Neurotrophin-4 is a secreted growth factor that supports neurons, and the version targeted here came from Clupeocephala, a large group of bony fishes. Its binding site lay across several strands and their neighbouring loops, where aromatic side chains sat among arginines and lysines.

Target sequence: RHTLSRHKRQLEHVGPERSVCESISRWVMDRRTAIDSHWHNVTVLNKFPTKKGMLAQYFYETKCRGPDHRGARVEHGVAGAGCLGVDKKHWVSECQTKQSFVRAFTSDNVRGTGWRWIRIDSSCVCVLYSRNHKRRGTR

The starting design, a 63-residue minibinder: NKEILKMLKLALKGSIEDLKELISNKKKGKPEPLPGYTWEEMIEQNILDIEDLIETIKEYEKQ

Predicted starting complex, target first:
């Protein structure tokens, strides 16, 4: 019987990294509308003017991968689903897309054309909720 | 060229109005509208956008 140190065994038995929530990232060039910092729906213009002419406007967006509706089983690690690798006895978990704000060249029927802060999908995170926080109503 | 310049001037006007609103809301003590951003950061970004619009307008007016 041979024994490895605890630190050596952990390193030797570590598999490849895995995300607890699967994300999709892409350059979005066909966004027509967005929600601005005041919760108004604005039109996103597909080009913006520069000193050298009109350039295409695009955004790097990251969101949780959506579930496969054709699958027979509920997927884990996708949007709205439980996170991978979470201890289900202690935690309820959910993969959630989070948003951030970026500057975008937009048109607004009231305020006209201009640069505005719009919401884009920017990450997919695992959110944990404790299962056993209640005290009343059970024995 | 003429349509781009018109668009730029409209955007400049809109950006100036947006900046005025930001400064007014800060002065009134309203909470920041963007989580994780200070009033100073939002105002600075608007000023940078206005400066860029002015310089871009000048470039198109040379033509």
């Amino acid at each position: 019987r041979h024994t490895l140190s605890r630190h050596k065994r952990q390193l030797e038995h570590v598999g490849p990294e895995r995300s607890v929530c699967e994300s999709i990232s892409r350059w979005v060039m066909d966004r027509r509308t967005a929600i601005d910092s005041h919760w108004h729906n604005v039109t996103v213009l597909n080009k913006f003017p520069t000193k050298k002419g009109m350039l295409a406007q695009y955004f790097y967006e990251t969101k949780c991968r959506g579930p496969d509706h054709r699958g027979a089983r509920v997927e884990h690690g996708v949007a709205g689903a439980g996170c991978l690798g979470v201890d289900k006895k202690h935690w309820v978990s959910e993969c959630q897309t989070k948003q951030s704000f970026v500057r975008a060249f937009t048109s607004d029927n009231v305020r006209g054309t201009g640069w505005r802060w719009i919401r884009i999908d920017s990450s997919c995170v695992c959110v944990l909720y404790s299962r056993n926080h209640k005290r009343r109503g059970t024995r | 060229n003429k349509e781009i310049l018109k668009m730029l001037k409209l955007a400049l006007k809109g950006s100036i109005e947006d900046l005025k609103e930001l400064i007014s809301n800060k002065k009134k003590g309203k909470p920041e509208p963007l989580p994780g951003y200070t009033w100073e950061e939002m105002i600075e970004q608007n000023i940078l956008d206005i400066e860029d619009l002015i310089e871009t307008i000048k470039e198109y007016e040379k033509q």

Every structure and binding outcome here is a computed prediction, with no measurement behind it. The binder met the target through two helices and the loop between them. Each trial made one or more swaps in the best design so far, and only improvements were carried forward.

## Trial 1: Leu8Val + Ser15Ala + Asp49Phe

In the binder's first helix, Leu8 rested on target Pro49 and Ser15 grazed target Trp115. In the second, Asp49 lay against the same tryptophan and formed a salt bridge with target Arg103. Relative to the start, the variant was predicted to bind far worse. It had no reliable placement, perhaps because phenylalanine could not pair with the arginine, though the other swaps may have contributed.

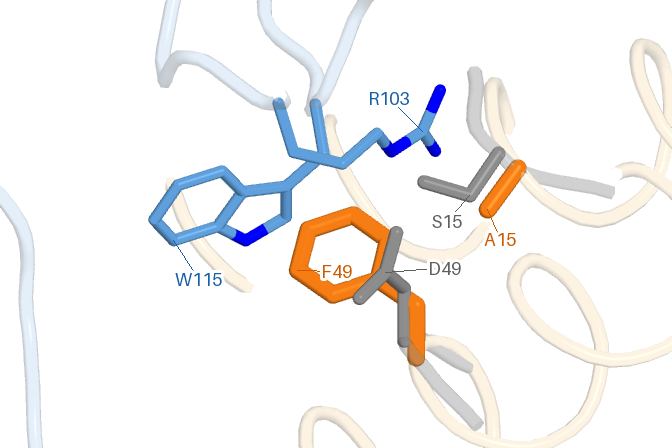
Asp49Phe and Ser15Ala are laid onto the earlier pose beside target Arg103 and Trp115, with old side chains gray, new ones orange and target residues blue. Dashes in these pictures mark polar contacts in a single prediction; the text follows the consensus of the predictions, so the two can differ.

## Trial 2: Ala11Gln + Pro33Thr + Asn46Asp

Binder Ala11 sat against target Phe105 and Thr113. Loop residue Pro33 brushed target Ser37, and binder Asn46 skimmed target Arg103 and Trp117. If tested, this variant would be expected to finish far behind the start. No clear binding arrangement emerged, and glutamine may have been too large for alanine's space.

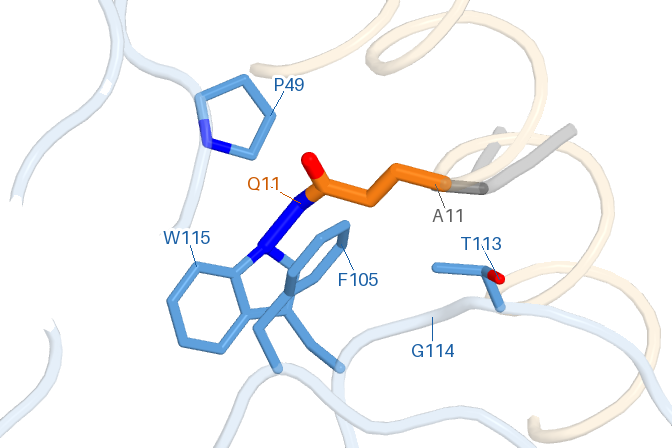
Ala11Gln is shown with target Phe105, Thr113 and Gly114.

## Trial 3: Gln45Phe + Thr56Tyr + Glu59Tyr

Along the binder's second helix, Gln45 contacted target Arg103 and Trp117, Thr56 met target Thr50 and Lys51, and Glu59 touched the same lysine. Modelling suggested that these swaps strongly disfavored complex formation. The new contacts were uncertain, but three added rings may have crowded this face.

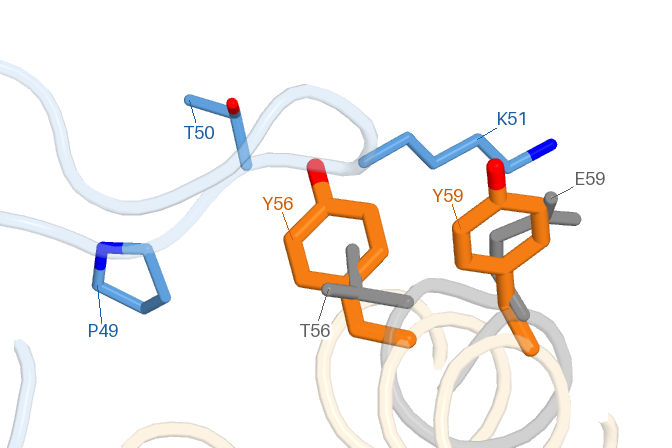
Thr56Tyr and Glu59Tyr appear beside target Pro49, Thr50 and Lys51.

## Trial 4: Thr38Ser + Asn46Leu + Asp49Thr

Thr38, in the binder's loop, had no steady partner, while Asn46 grazed target Arg103 and Asp49 paired with its charge. Predicted binding trailed far behind that of the start. The variant could not be placed with confidence. Losing the salt bridge was again a plausible cause, though not an isolated one.

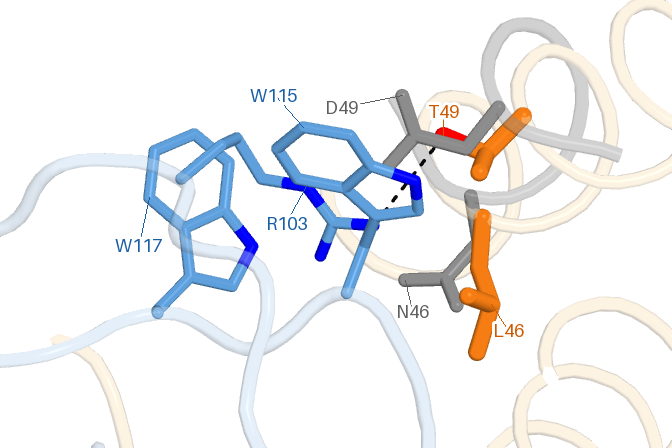
Asp49Thr and Asn46Leu are shown with target Arg103, Trp115 and Trp117.

## Trial 5: Asp18Asn

Asp18, in the binder's first helix, formed a salt bridge with target Arg116. The verdict on this swap was lower computed affinity than the start. No dependable pose emerged. Asparagine keeps roughly the shape of aspartate without its charge, so the charge probably helped here.

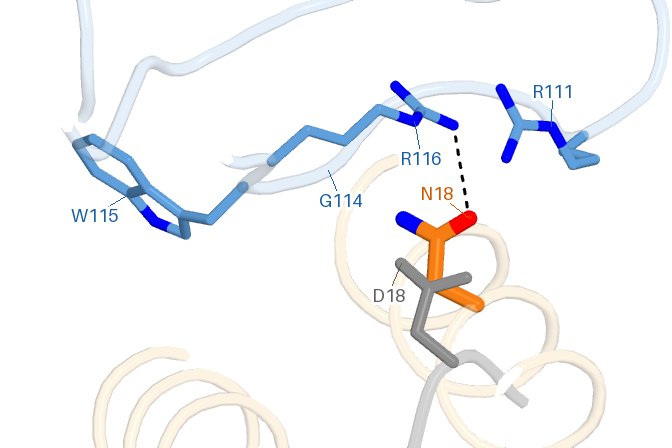
Asp18Asn appears with target Arg111, Trp115 and Arg116.

## Trial 6: Ala11Asn + Asp18Glu + Gln45Tyr

Binder Ala11 touched target Phe105 and Thr113, Asp18 paired with target Arg116, and Gln45 lay against target Arg103 and Trp117. In silico, affinity declined steeply relative to the start. The binder's position was unresolved. All three side chains grew, which may have spoiled the fit even with the negative charge preserved.

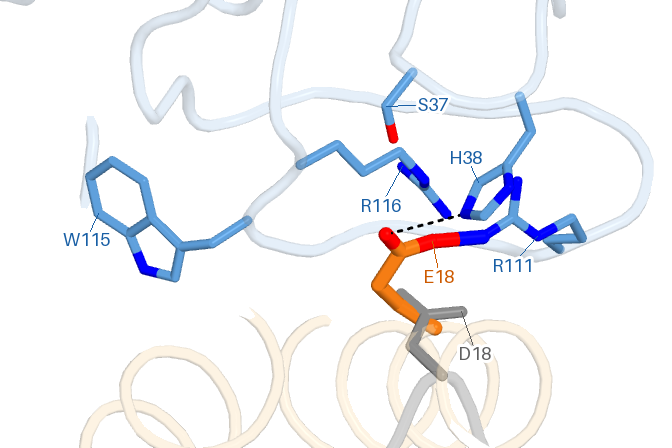
Asp18Glu is drawn with target His38, Arg111 and Arg116.

## Trial 7: Met7Phe + Gln45Ala + Thr56Trp

Binder Met7 nestled against target Met54 and Phe105. On the other helix, Gln45 met target Arg103 and Trp117, and Thr56 met target Thr50 and Lys51. Compared with the start, the variant was predicted to bind much more weakly. Its contacts could not be assigned. Rigid rings may have fitted poorly, or alanine may have given up useful packing.

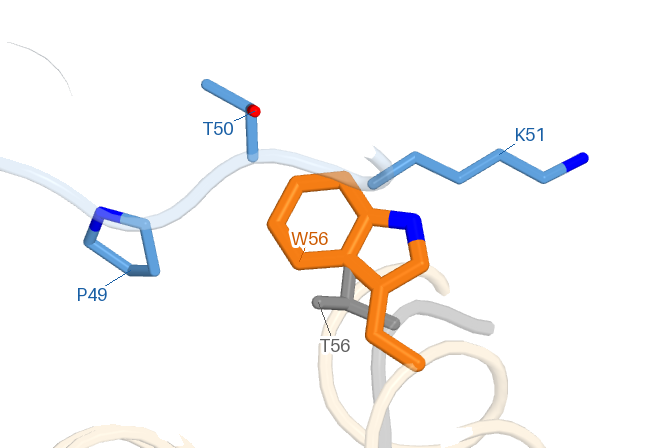
Thr56Trp is shown beside target Pro49, Thr50 and Lys51.

## Trial 8: Ala11Lys + Asp18Asn + Pro35Ser

Binder Ala11 faced target Phe105 and Thr113, Asp18 bridged to target Arg116, and loop residue Pro35 leaned on target Phe101. In a test, this combination would be expected to fall well short of the start. It yielded no trustworthy pose. Asp18Asn had already been unfavorable alone, and the larger drop suggested an added cost from the long lysine or the lost proline.

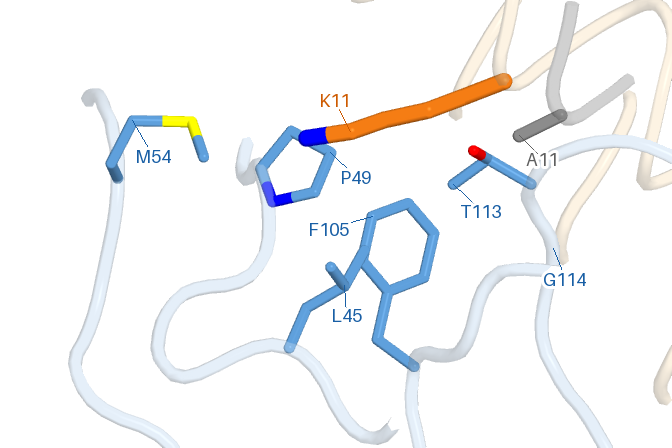
Ala11Lys appears among target Met54, Phe105 and Thr113.

## Trial 9: Met7His + Leu8Asn + Glu21Asp

Binder Met7 and Leu8 covered a hydrophobic patch formed by target Pro49, Met54 and Phe105, while binder Glu21 just reached target His38. The swaps were predicted to weigh heavily against complex formation. No convincing arrangement was found. Polar side chains are costly to bury without hydrogen bond partners, so histidine and asparagine probably suited this patch poorly.

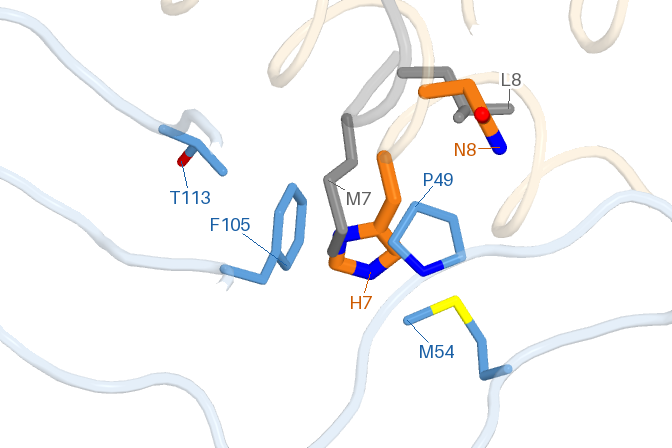
Met7His and Leu8Asn are shown with target Pro49, Met54 and Phe105.

## Trial 10: Ile4Val + Tyr37Phe + Tyr60Arg

Binder Ile4 touched target Met54, and Tyr37 touched target Trp117. Binder Tyr60 lay along target Lys51 and hydrogen bonded to the backbone of target Thr50 and Gly53. Modelled binding lagged far behind that of the start. The pose was uncertain, but arginine may have been unwelcome beside a lysine-bearing target loop.

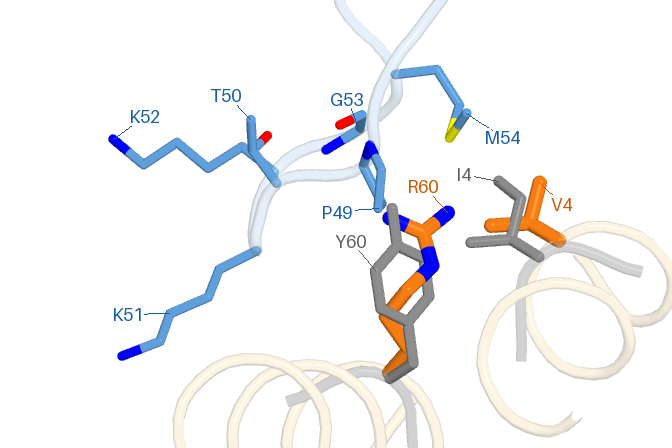
Tyr60Arg and Ile4Val appear beside the target stretch from Pro49 to Met54.

## Trial 11: Leu10Tyr

Leu10, on the binder's first helix, made only glancing contact with target Thr113. The result was diminished predicted affinity versus the start. Tyrosine made the same faint contact, so the contacts did not explain the loss.

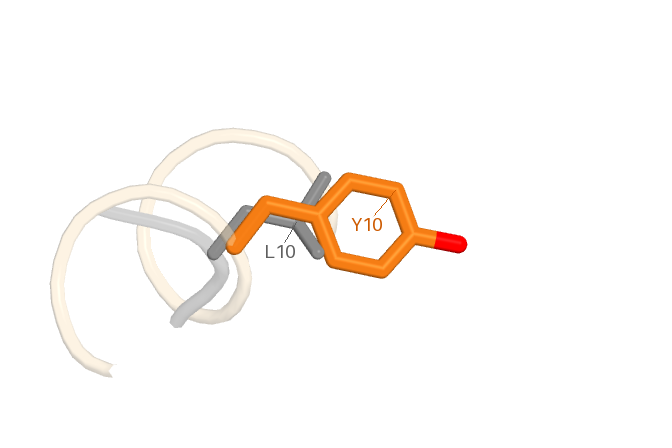
Leu10Tyr is shown with no target residue close enough to draw.

## Trial 12: Asp49Glu

Binder Asp49 paired with target Arg103 and rested on target Trp115. The variant's computed affinity declined relative to the start. It could not be positioned reliably. Glutamate keeps the charge but adds a carbon, suggesting that side-chain length mattered here.

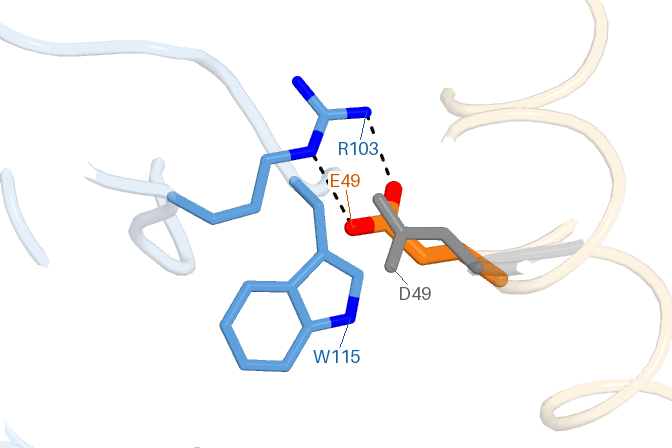
Asp49Glu is drawn beside target Arg103 and Trp115.

## Trial 13: Ile4Thr + Leu34Ile + Tyr60Trp

Binder Ile4 contacted target Met54, and loop residue Leu34 sat against target Ser37, Phe101 and Trp117. Binder Tyr60 bonded to the backbone of target Thr50 and Gly53. Relative to the start, this variant was predicted to bind better, and it became the best design so far.

Thr4 only brushed target Pro49 and Met54, while Ile34 kept leucine's partners. Trp60 retained a hydrogen bond to the backbone of target Thr50 and lay against target Gly53. Its broad ring may have suited the exposed backbone at glycine, but no swap could be credited alone.

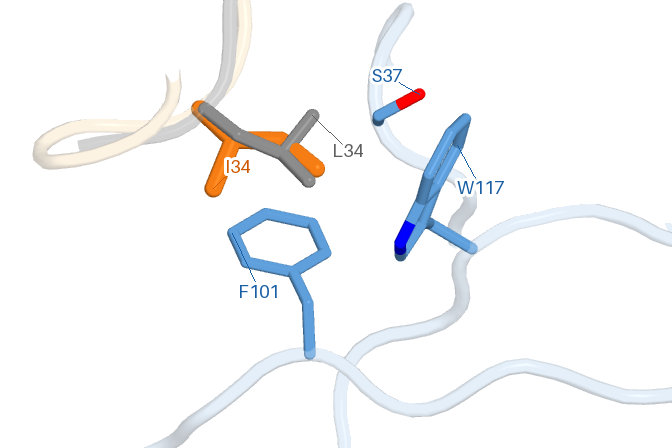
Leu34Ile appears with target Ser37, Phe101 and Trp117.

## Trial 14: Leu10Phe

Binder Leu10 still only grazed target Thr113. If tested, this swap would be expected to come out far behind the best design so far. Phenylalanine touched the threonine just as lightly. Both aromatic replacements had now fared poorly, for reasons the contacts did not reveal.

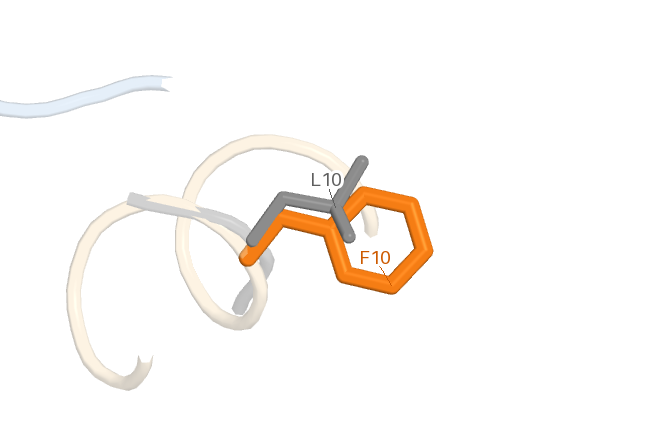
Leu10Phe is shown without target residues, as none lay near enough.

## Trial 15: Ile34Ser

In the binder's loop, Ile34 pressed against target Ser37, Phe101 and Trp117. The swap was predicted to favor complex formation, and it was carried forward.

Ser34 kept only target Phe101, but contacts shifted elsewhere. Binder Ser15 gained a hydrogen bond to the backbone of target Trp115, and binder Pro33 left target Ser37. Binder Asp18 traded its salt bridge with target Arg116 for a hydrogen bond to target His38, and came near the like charge of target Asp36. The smaller loop residue may have let the binder settle into a better overall fit.

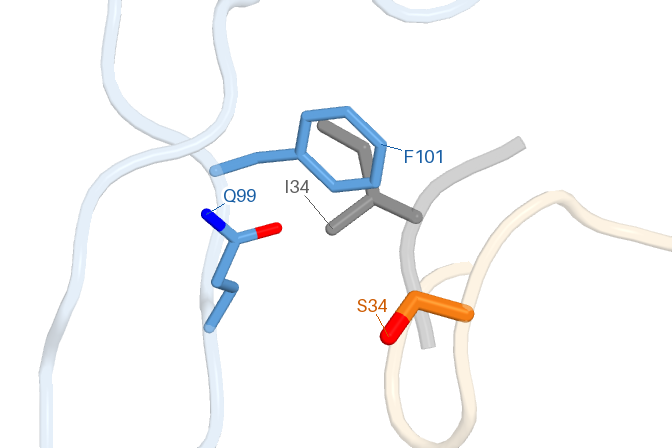
Ile34Ser is shown with target Gln99 and Phe101, with the old binder laid onto the new pose.

## Trial 16: Thr4Tyr + Leu10Lys + Ala11Gly

By now binder Thr4 had no steady contact. Leu10 skimmed target Thr113, and Ala11 rested on target Phe105 and Thr113. Predicted binding surpassed that of the best design so far, and all three swaps were kept.

Tyr4 lay against target Pro49, Gly53 and Met54 and hydrogen bonded to the backbone of target Thr50 and Gly53, while binder Trp60 lost its contacts with those last two. Lys10 settled on target Thr113, and Gly11 touched the target only lightly. Binder Gly14 gained a backbone-to-backbone hydrogen bond with target Thr113, and binder Glu55 a salt bridge with target Lys51. Tyrosine may have anchored the helix while glycine let it approach more closely, although their effects were not separated.

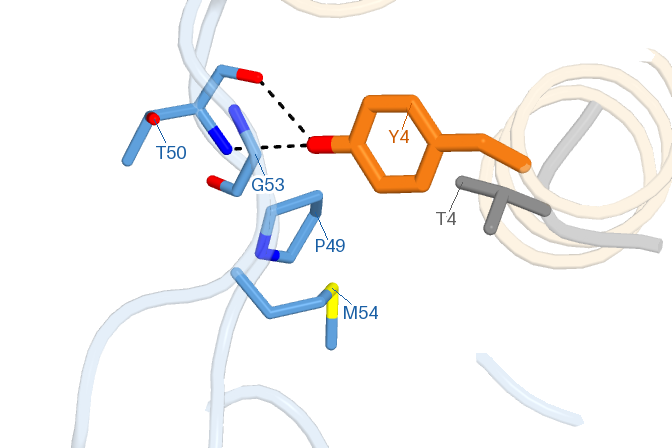
Thr4Tyr appears with target Pro49, Thr50, Gly53 and Met54.

## Trial 17: Leu53Ala

Leu53, in the binder's second helix, leaned on target Trp115. The verdict was sharply reduced computed affinity versus the best design so far. Alanine made no lasting contact, and binder Gly14 and Ser15 lost their hydrogen bonds to the target backbone. New contacts with target Arg103 and Trp117 apparently did not compensate. Leucine probably both covered the tryptophan and helped seat the binder.

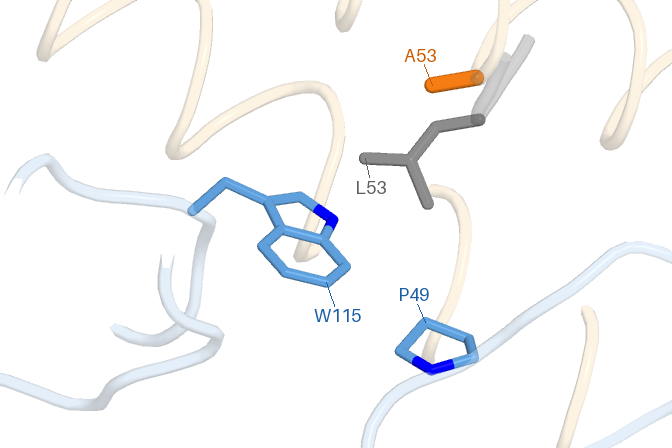
Leu53Ala is drawn with target Pro49 and Trp115.

## Trial 18: Tyr4Phe + Glu21Pro + Glu59Tyr

Binder Tyr4 bonded to the backbone of target Thr50 and Gly53. Glu21 touched target His38 and paired with target Arg111, while Glu59 lay against target Lys51. In silico, affinity fell far below that of the best design so far.

Phe4 kept the packing but lacked the hydrogen bonds, Pro21 kept the histidine contact but lost the salt bridge, and Tyr59 still met the lysine. Binder Asn25 also lost a hydrogen bond to target His38. The missing polar contacts may have mattered, and proline may have distorted the helix.

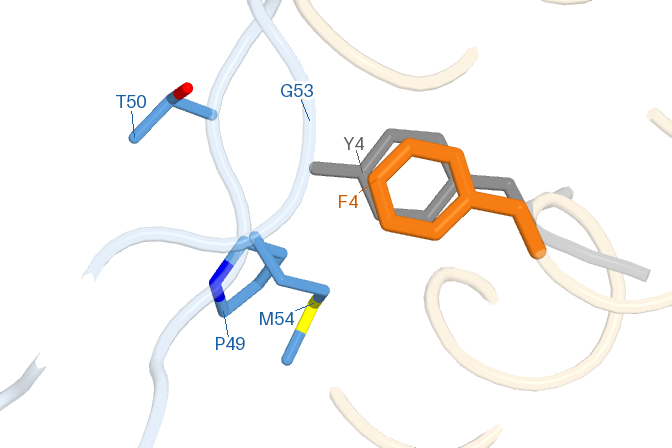
Tyr4Phe is shown beside target Pro49, Thr50, Gly53 and Met54.

## Trial 19: Tyr4Glu

Besides bonding to the target backbone, binder Tyr4 covered target Pro49, Gly53 and Met54. Relative to the best design so far, the variant was predicted to bind worse. Glu4 merely grazed target Met54, and binder Met7, Lys10 and Leu53 each lost a packing contact, although binder Trp60 regained its bond to target Thr50. Glutamate probably could not replace a ring that supplied both surface and a hydrogen bonding group.

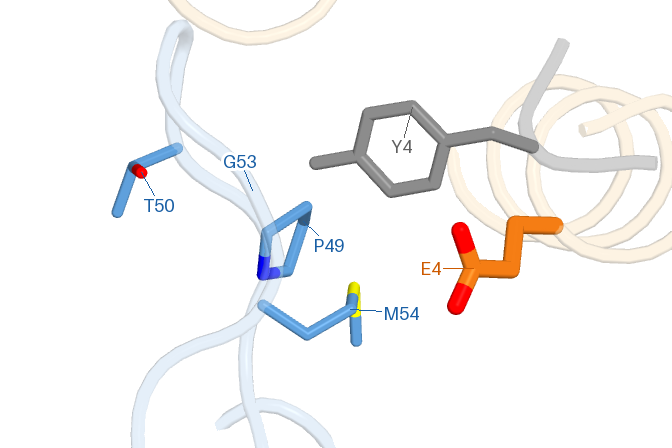
Tyr4Glu appears with target Pro49, Thr50, Gly53 and Met54.

## What this target wants

The overall best design came from trial 16 and was predicted to bind far better than the start, from which it differed by Ile4Tyr + Leu10Lys + Ala11Gly + Leu34Ser + Tyr60Trp.

Final sequence: NKEYLKMLKKGLKGSIEDLKELISNKKKGKPEPSPGYTWEEMIEQNILDIEDLIETIKEWEKQ

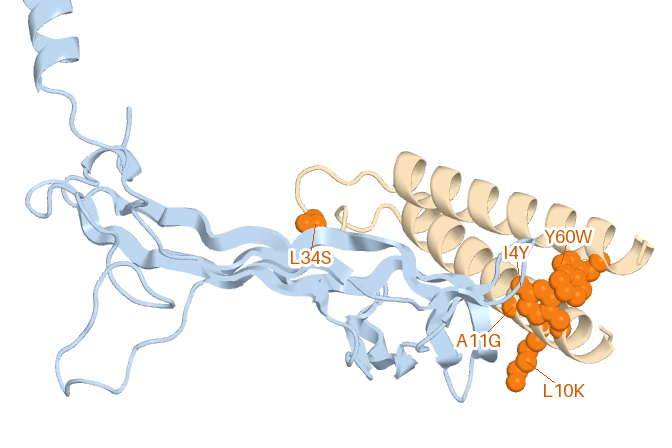
The final complex is shown with the target pale blue, the binder pale orange and the side chains that differ from the start as orange spheres.

On the binder's first helix, the predictions favor tyrosine at position 4, packing against the target's Pro49 to Met54 stretch and bonding to its backbone, with hydrophobic residues at 7 and 8. Small residues at 11, 14 and 15 appear to suit the close approach to the target strand from Thr113 to Trp115. Asp18, Glu21 and Asn25 supply polar partners around target His38 and Arg111.

In the binder's loop, serine is favored over isoleucine at 34, beside target Phe101. On the second helix, the predictions favor the short acid Asp49 against target Arg103 and hydrophobic Leu53 against target Trp115, with Glu55 and Trp60 engaging target Lys51.

Single swaps argue against aromatics at binder position 10, glutamate at 4 or 49, asparagine at 18 and alanine at 53. Larger residues at 11, polar ones at 7 and 8, proline at 21 and rings at 45, 56 or 59 also look unfavorable, though that evidence came only from combined swaps.